Target, a Clostridium transglycosylase (possibly a single domain of it): MKVYCDKCNKEFEINLLVEKVKGDVRRVYFKCPGCNTKYTSYYLNNKIEQRQLKMQKLMSNSAKLYVGSEKYLKNIEKLKNLTEENRVDMKRLKEMFGE

Starting binder, a nanobody of 123 residues: QVQLVESGGGLVQAGGSLRLSCAASESIDLFFAVGWFRQAPGPEREFVATIDIVFDNRYYRNSVKGRFTISRDNAKNTVYLQMNNMKPEDTAVYYCAAGFSLGDAYTDEFDYWGQGTQVTVSS

This is the structural model for those sequences.
């Protein structure tokens, strides 16, 4: 994915990098190779990553179900709840550790 | 299963405008990232635009920046690509994609893809 730097106007391919912040919190970011400006994309912790795996499994399992069936509706509801939990946690981590 | 359906493609003259729609079978808030990609004959599918659903950050391929705008309407479960000042090199099949990771907004590795809609720009 090619973007360009809003500081030096260099075009470059995004390469995501990961660094530890505190405890299990990690920062995902990329840099402009021209001016070395750092762009923070998002924050993760182990709980967020575990929910992402569960969400992927729920979506895969839901593809095998009849739309509107009781099990399908239960899976979609679980998926919505996990998505909201991760959204809240990602925003909290950005608040705590962001610029 | 969750489905993505693109619409709004067609034939347009150079300098013209089109708006593509990506309708999701579930709420857009189910995803963390939605993007538009395109494929012309020959080369691989190329990135056009993405939106991060959590923070509303938007990213554009350099050649479309200032001409194309990605947006969303949560009430309609739809993401849009407004394409203005279109050029013949914009001719391609346009695909909508969605994913459960914000990392998807920065890569080409989306989990779910639509069937595509043809856009043709004539001189």
């Amino acid at each position: 994915m090619k973007v360009y730097c809003d500081k030096c106007n260099k075009e470059f391919e995004i390469n995501l990098l990961v660094e530890k912040v505190k405890g299990d919190v990690r920062r995902v970011y990329f840099k402009c190779p021209g001016c070395n400006t750092k762009y923070t994309s998002y924050y993760l912790n182990n709980k967020i990553e575990q929910r992402q795996l569960k969400m992927q499994k729920l979506m895969s399992n839901s593809a095998k179900l009849y739309v509107g069936s009781e099990k399908y509706l239960k899976n979609i509801e679980k998926l919505k709840n996990l998505t909201e939990e991760n959204r809240v946690d990602m925003k909290r981590l950005k608040e705590m550790f962001g610029e | 299963q969750v489905q993505l359906v693109e619409s709004g493609g067609g034939l347009v003259q150079a300098g013209g405008s089109l708006r593509l729609s990506c309708a999701a079978s579930e709420s857009i808030d189910l995803f963390f990232a939605v993007g538009w990609f395109r494929q012309a004959p020959g080369p691989e599918r190329e990135f056009v635009a993405t939106i991060d659903i959590v923070f509303d950050n938007r990213y554009y391929r350099n050649s479309v920046k200032g001409r194309f705008t990605i947006s969303r309407d949560n009430a309609k479960n739809t993401v849009y690509l407004q394409m203005n000042n279109m050029k013949p090199e914009d001719t391609a099949v346009y695909y909508c994609a969605a994913g459960f990771s914000l990392g998807d907004a920065y890569t080409d590795e989306f989990d779910y893809w639509g069937q595509g809609t043809q856009v043709t720009v004539s001189s």

The site has two parts. One is a helical face of the target that includes Met55, Met59, Tyr72, Ile76, Leu79, Thr83, Arg87 and Met90. The other is a region of strands and loops bearing Met1, Ile14, Leu16, Phe30, Ser41 and Tyr42. All structures and binding effects here are computed predictions, with no experimental measurement behind them. Numbering runs sequentially along each chain and follows no antibody scheme. Each round mutates the binder and compares it with the parent sequence, meaning the best design so far.

In round 1, F100D+S101I is predicted to weaken binding greatly. In the parent sequence, CDR3 residue Phe100 rests against the target's Met55, Met59 and Leu79, while Ser101 only grazes Gln52. The variant cannot be placed reliably on the target. A carboxylate probably pays heavily for losing water among these nonpolar side chains, though the isoleucine may share the blame.

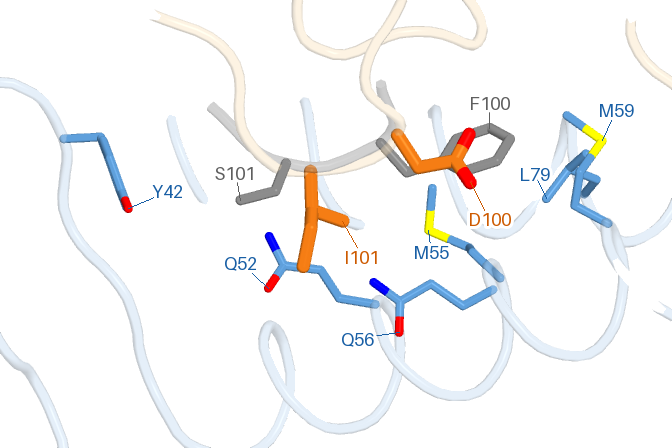
F100D+S101I overlaid on the parent's pose near target Gln52, Met55 and Met59, with old side chains gray, new ones orange and target residues blue. In every panel, a dashed line is a polar contact in that particular model; a bond that most other predictions lack is treated as absent in the text.

Following Y106S in round 2, the binder is expected to bind less tightly. Its Tyr106, also in CDR3, lies against the target's Ile14, Leu16, Phe30, Ser41 and Tyr42. With serine, the pose becomes uncertain. Serine keeps a hydroxyl but has no ring, so it presumably leaves this mostly hydrophobic pocket unfilled.

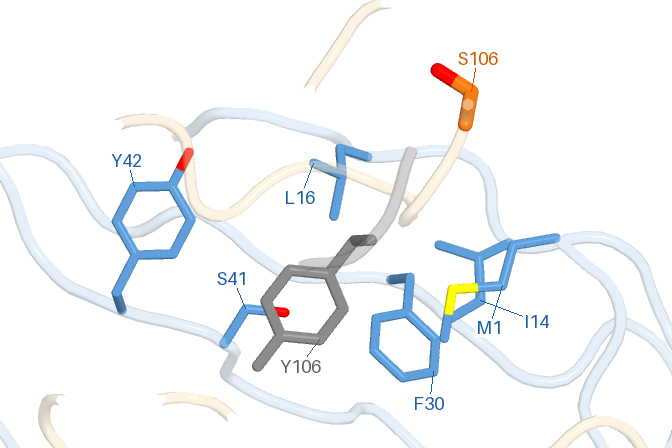
Y106S overlaid on the parent's pose, with target Ile14, Leu16, Phe30 and Tyr42.

As for Y106F in round 3, the binder ends up with about the same predicted binding. Phenylalanine meets the same target residues as tyrosine, suggesting that the ring matters more than the hydroxyl. Elsewhere, binder Glu26 trades its hydrogen bond to target Tyr72 for a salt bridge with Lys80, and the backbone of binder Val2 bonds to Tyr72. The parent sequence stays.

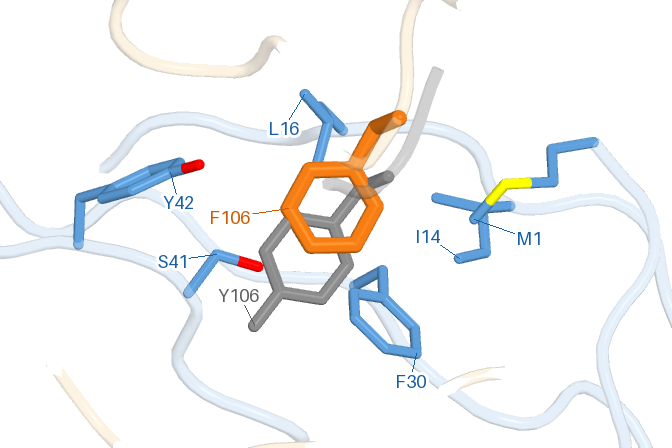
Y106F beside target Ile14, Leu16, Phe30 and Tyr42.

I'd call E26Y+A105L, in round 4, a loser for predicted binding. The parent's Glu26, in CDR1, hydrogen-bonds to target Tyr72 and leans on Ile76, whereas Ala105 hardly reaches target Met1. No dependable pose emerges for the variant. Replacing an acid with a bulky ring may disrupt the Tyr72 contact, but this round cannot separate the two mutations.

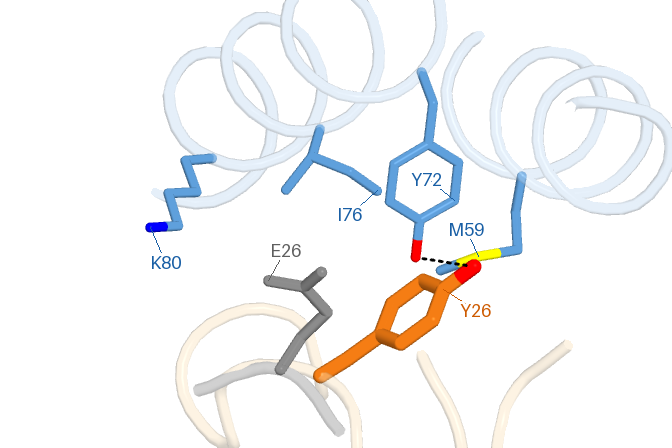
E26Y near target Tyr72, Ile76 and Lys80.

In round 5, T50L+S101G does essentially nothing to modelled binding. Leu50 in CDR2 settles against target Met1, which threonine only brushed, but binder Tyr59 loses its own contact there. Gly101 stays as marginal to target Gln52 as serine was, and the backbone of binder Leu102 gains a hydrogen bond to Tyr42. The gains and the loss may cancel, and neither mutation is kept.

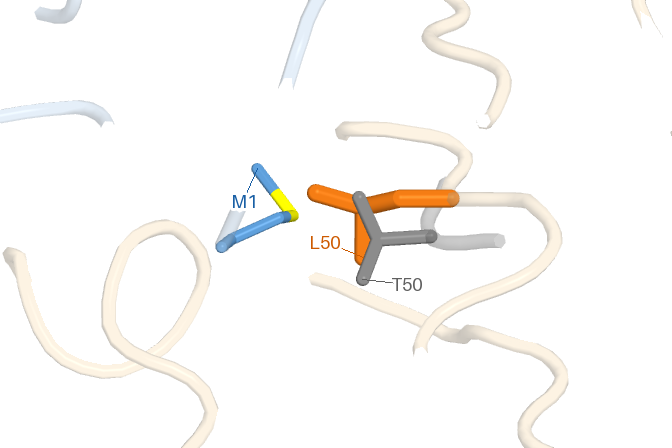
T50L next to target Met1.

Round 6, F100L+Y106K, weakens predicted binding. It removes both the ring on the target's Met55 and Met59 and the ring in the Ile14 and Leu16 pocket, and the resulting pose is unreliable. Leucine is at least still hydrophobic, whereas lysine brings a charge to a largely nonpolar site. Given the serine result, I suspect position 106, without being able to clear Leu100.

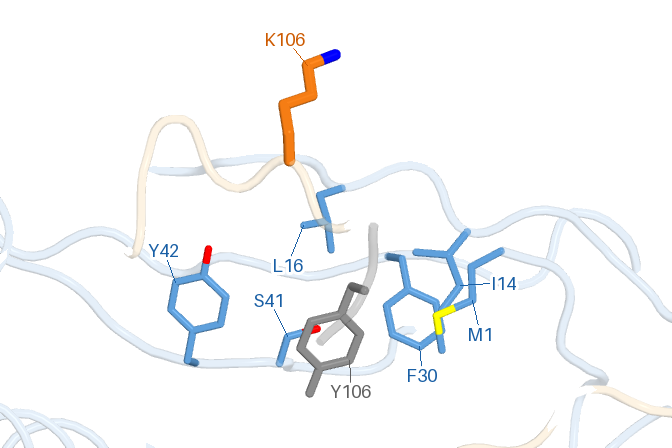
Y106K overlaid on the parent's pose, with target Ile14, Leu16, Phe30 and Tyr42.

Following L30Q in round 7, the model has the binder holding the target less tightly. Leu30 in CDR1 sits against target Leu79, and glutamine leaves the binder without a well-defined position. The side chains are similar in size, so the likely problem is a polar amide facing a hydrophobic patch of helix.

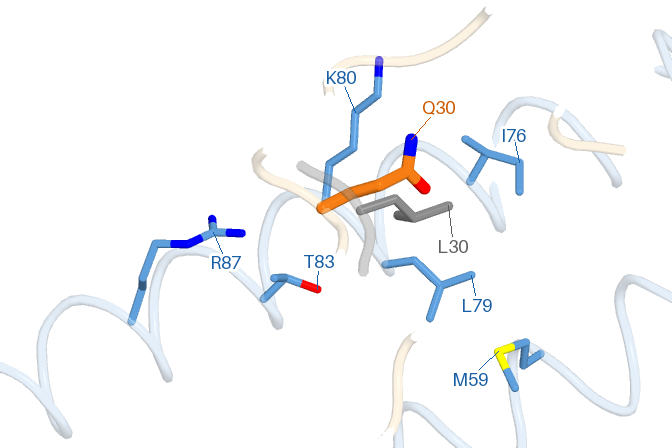
L30Q near target Ile76, Leu79, Lys80 and Thr83.

As for F100E+S101Y in round 8, the binder ends up far worse in computed binding. Phe100 again gives way to an acid where it covered target Met55, Met59 and Leu79, and no trustworthy pose results. Glutamate's extra length apparently offers no rescue. Both acids have come with a larger residue at 101, however, so crowding near target Gln52 is also possible.

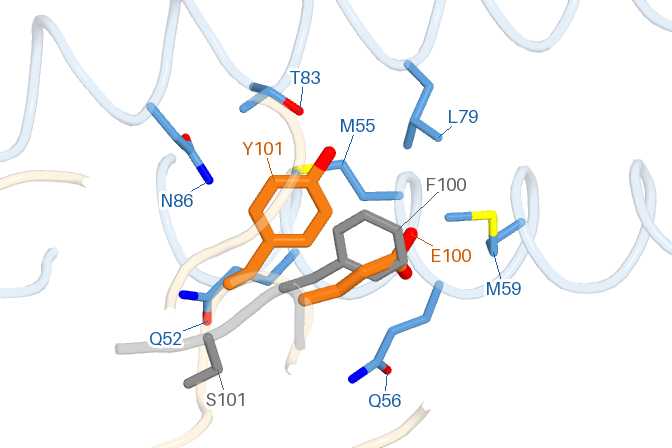
F100E+S101Y overlaid on the parent's pose, with target Gln52, Met55, Met59 and Leu79.

Round 9 brings Y59G+Y106R, which I'd call a loser on predicted affinity. Glycine removes the CDR2 side chain that lay on target Met1, and arginine replaces the ring beside target Ile14, Leu16 and Phe30. The variant's placement is uncertain. Either change could hurt, although the result fits a pocket that prefers a neutral ring to a long cation.

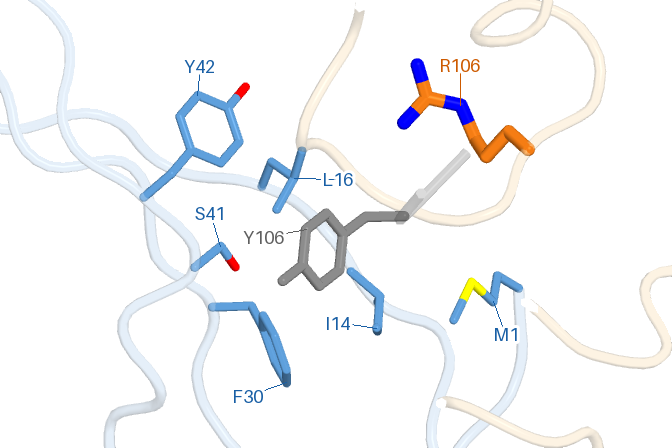
Y106R overlaid on the parent's pose, with target Ile14, Leu16, Phe30 and Tyr42.

What L30F+A105L does to predicted binding in round 10 is next to nothing. The binder's new Phe30 keeps the contact with target Leu79 and extends to Lys80, while Leu105 still only skims Met1. Binder Tyr106 slips away from the target's Phe30 and Tyr42. Position 30 seems to accept a larger hydrophobe, and since A105L is tolerated here, E26Y becomes the likelier culprit in round 4. The parent sequence is unchanged.

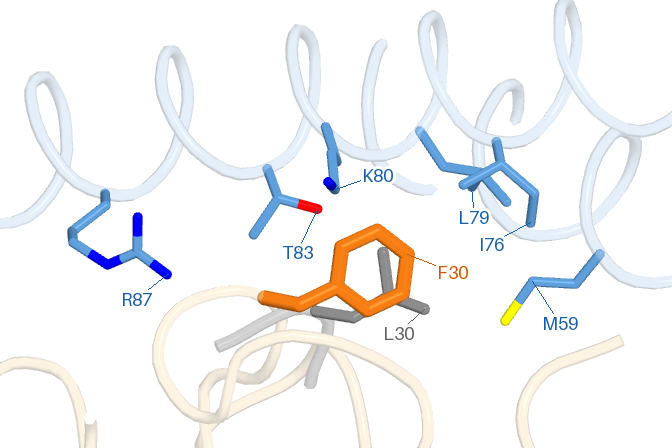
L30F near target Ile76, Leu79 and Lys80.

In round 11, L102R is computed to weaken binding. Leu102 in CDR3 touches both Tyr42 and Met90 of the target, linking the strand region to the helical face. With arginine, the model finds no convincing arrangement. A long, charged side chain probably fits poorly between an aromatic ring and a methionine.

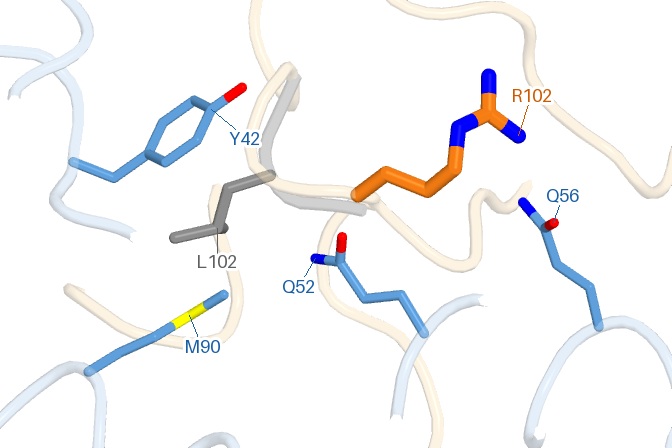
L102R overlaid on the parent's pose, with target Tyr42 and Met90.

Following G103R+T107S in round 12, the binder is predicted to bind much more tightly. Arg103 only grazes target Leu16 and Tyr42, as glycine did, and Ser107 is as peripheral to Met1 as threonine was. These contacts do not explain the gain. Replacing glycine might restrain CDR3 in a useful shape, but neither mutation is tested alone. Both enter the parent sequence.

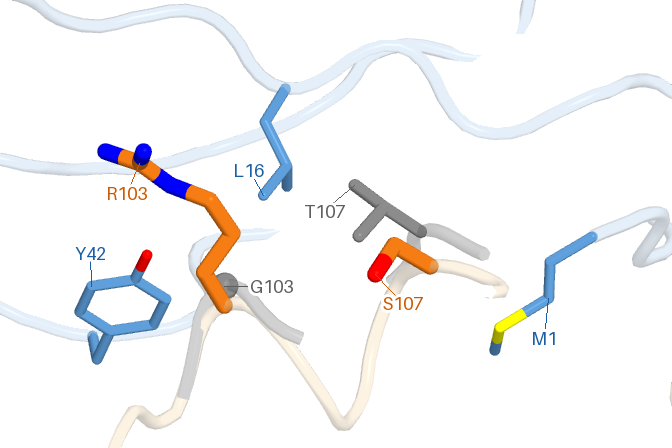
G103R+T107S with target Met1, Leu16 and Tyr42.

As for F32M+F100L in round 13, the binder ends up with better modelled binding. In CDR1, Met32 keeps phenylalanine's contacts with target Thr83 and Met90 but drops Asn86. Leu100 stays on target Met59 and lets go of Met55. Lost contacts alone do not account for an improvement, though slimmer, more flexible hydrophobes may seat more easily against the helices. The pair is carried forward, with the credit undivided.

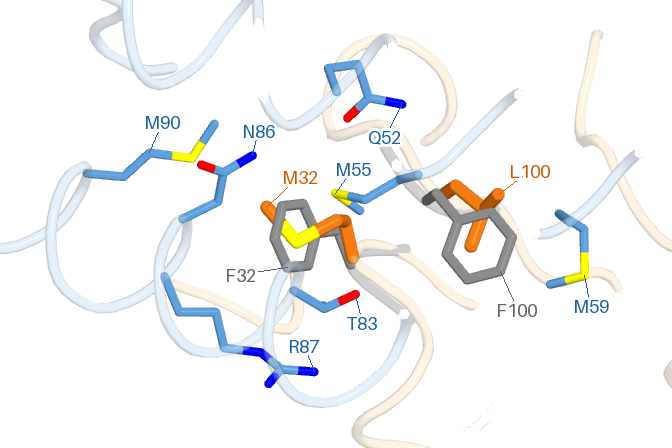
F32M+F100L with target Met55, Met59, Thr83, Asn86 and Met90.

I'd call L102I, in round 14, a winner for predicted binding. Isoleucine touches target Tyr42 and Met90 just as leucine did, and the differences appear elsewhere. Binder Gln1, Phe47 and Thr50 gain contacts with target Ala63, Val3 and Met1, respectively, and binder Asp108 no longer sits near the like-charged target Glu13. Branching closer to the backbone may adjust the loop and the binder's seating. Ile102 joins the parent sequence.

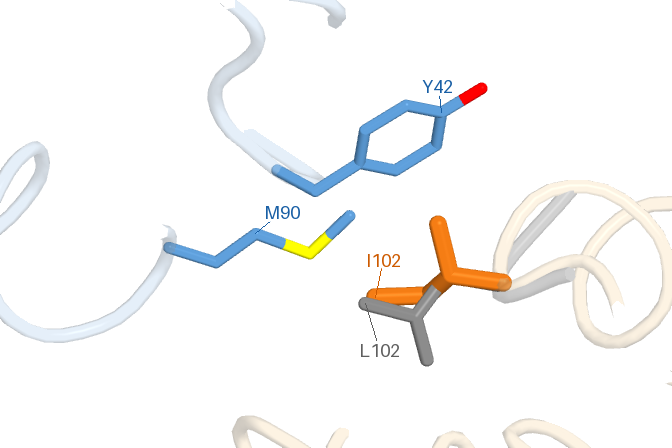
L102I beside target Tyr42 and Met90.

In round 15, M32L has essentially no effect on computed binding. The parent's Met32 now reaches target Thr83, Arg87 and Met90, while the shorter leucine keeps only Thr83. The extra reach therefore seems to contribute little. Methionine stays.

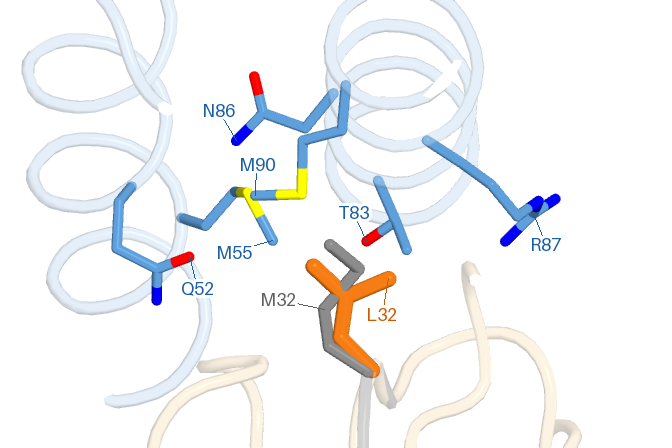
M32L near target Thr83, Arg87 and Met90.

Round 16, F55Y+Y106G, sharply weakens predicted binding. In CDR2, Tyr55 retains phenylalanine's contacts with target Tyr42, Met90, Lys91 and Lys94, adds Ser41, and hydrogen-bonds to the backbone of Tyr43 and Met90. Gly106 makes no lasting contact, giving up the whole pocket and tyrosine's hydrogen bond to the target Ser41 backbone. Emptying the pocket probably outweighs the new bonds, in line with Y106S, though F55Y alone remains untested.

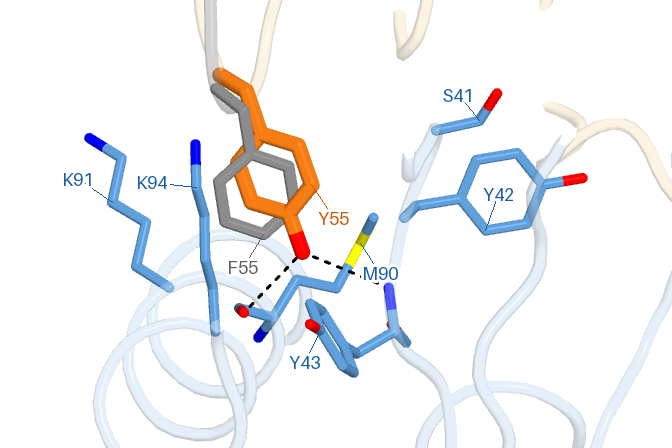
F55Y with target Ser41, Tyr42, Tyr43, Met90, Lys91 and Lys94.

Following L100F+I102P in round 17, the binder is expected to bind less tightly. Phe100 regains target Met55 and keeps Met59, but loses the Gln56 contact and the backbone hydrogen bond to Gln52 that Leu100 makes in the parent sequence. Pro102 still touches target Tyr42 and Met90, while binder Val2 leaves Met59. Proline's constrained backbone, the returning ring or both may shift CDR3 unfavorably.

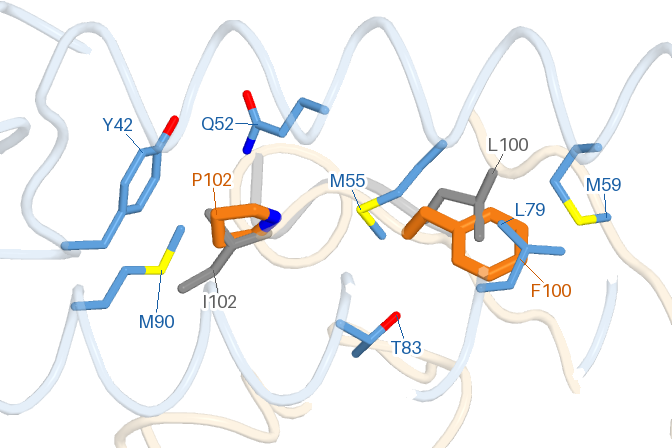
L100F+I102P with target Tyr42, Gln52, Met55, Met59 and Met90.

As for E26D in round 18, the binder ends up binding about as well as before in the model. Aspartate keeps glutamate's contacts with target Tyr72 and Ile76 and adds a hydrogen bond to Tyr72, while binder Gln1 loses target Ala63. Either acid appears to suit this spot, and Glu26 is retained.

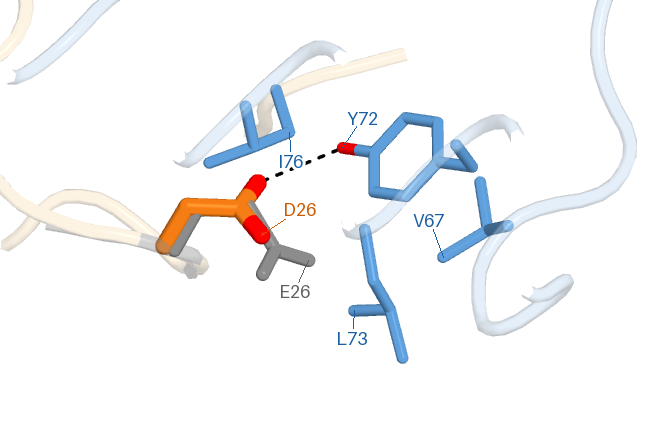
E26D near target Tyr72 and Ile76.

I'd call E26L+M32Y, in round 19, a loser for predicted binding. Leu26 holds on to target Ile76 but loses Tyr72. Tyr32 keeps target Thr83 and Met90, exchanges Arg87 for Met55, and hydrogen-bonds to the Thr83 backbone. Nearby, binder Leu30 loses its contact with Ile76 and its backbone hydrogen bond to Thr83, and binder Phe47 leaves Val3. Losing the acid, adding bulk at 32 or both may unsettle CDR1.

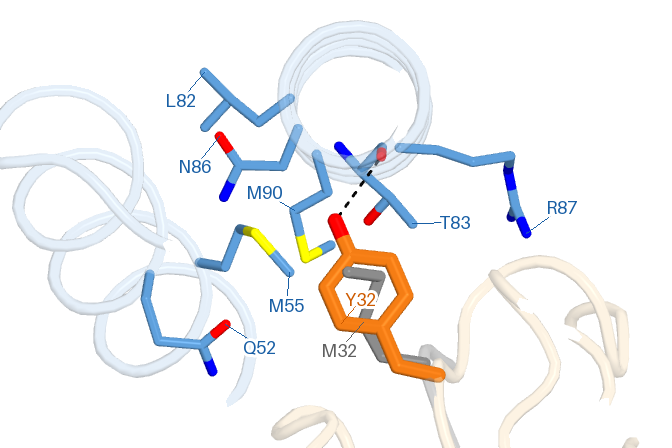
M32Y with target Met55, Thr83, Arg87 and Met90.

The best design overall is the one from round 14, carrying F32M+F100L+L102I+G103R+T107S. It is predicted to bind far better than the starting nanobody, and its modelled interface is confident.

Final sequence: QVQLVESGGGLVQAGGSLRLSCAASESIDLFMAVGWFRQAPGPEREFVATIDIVFDNRYYRNSVKGRFTISRDNAKNTVYLQMNNMKPEDTAVYYCAAGLSIRDAYSDEFDYWGQGTQVTVSS

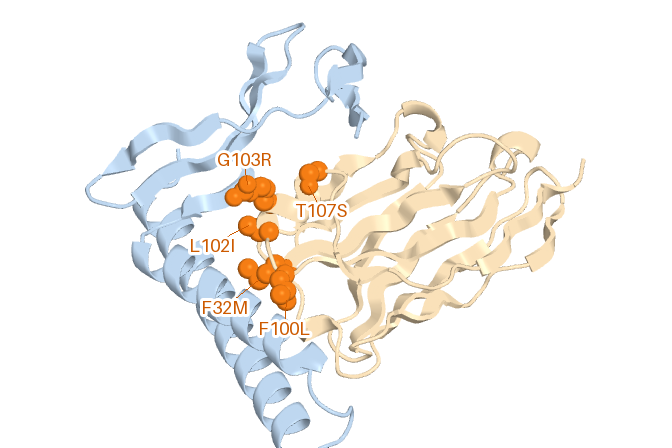
The final complex, with the target pale blue, the binder pale orange and side chains that differ from the start as orange spheres.

For this target, the predictions favor hydrophobic side chains of suitable shape on both parts of the site. Binder position 106 wants an aromatic ring, tyrosine or phenylalanine, in the pocket of target Ile14, Leu16, Phe30 and Tyr42. Position 102 does best with isoleucine against target Tyr42 and Met90, and position 30 takes leucine or phenylalanine against target Leu79. Leucine at 100, on target Met59, is favored together with methionine at 32, on Thr83 and Met90, and leucine serves about equally at 32. Binder Phe55 also covers target Met90, Lys91 and Lys94, though it is never varied alone.

Among polar and charged residues, the predictions favor keeping an acid at binder position 26, near target Tyr72. They also favor Arg103 with Ser107, a pair whose large computed benefit the contacts leave unexplained.

The clearest things to avoid are serine at 106, glutamine at 30 and arginine at 102. Acids at 100, glycine or cations at 106, proline at 102, tyrosine at 32 and leucine or tyrosine at 26 also look unfavorable, although each appears only alongside another mutation. Added hydrogen bonds do not by themselves improve predicted binding, and keeping the nonpolar patches covered seems to matter more.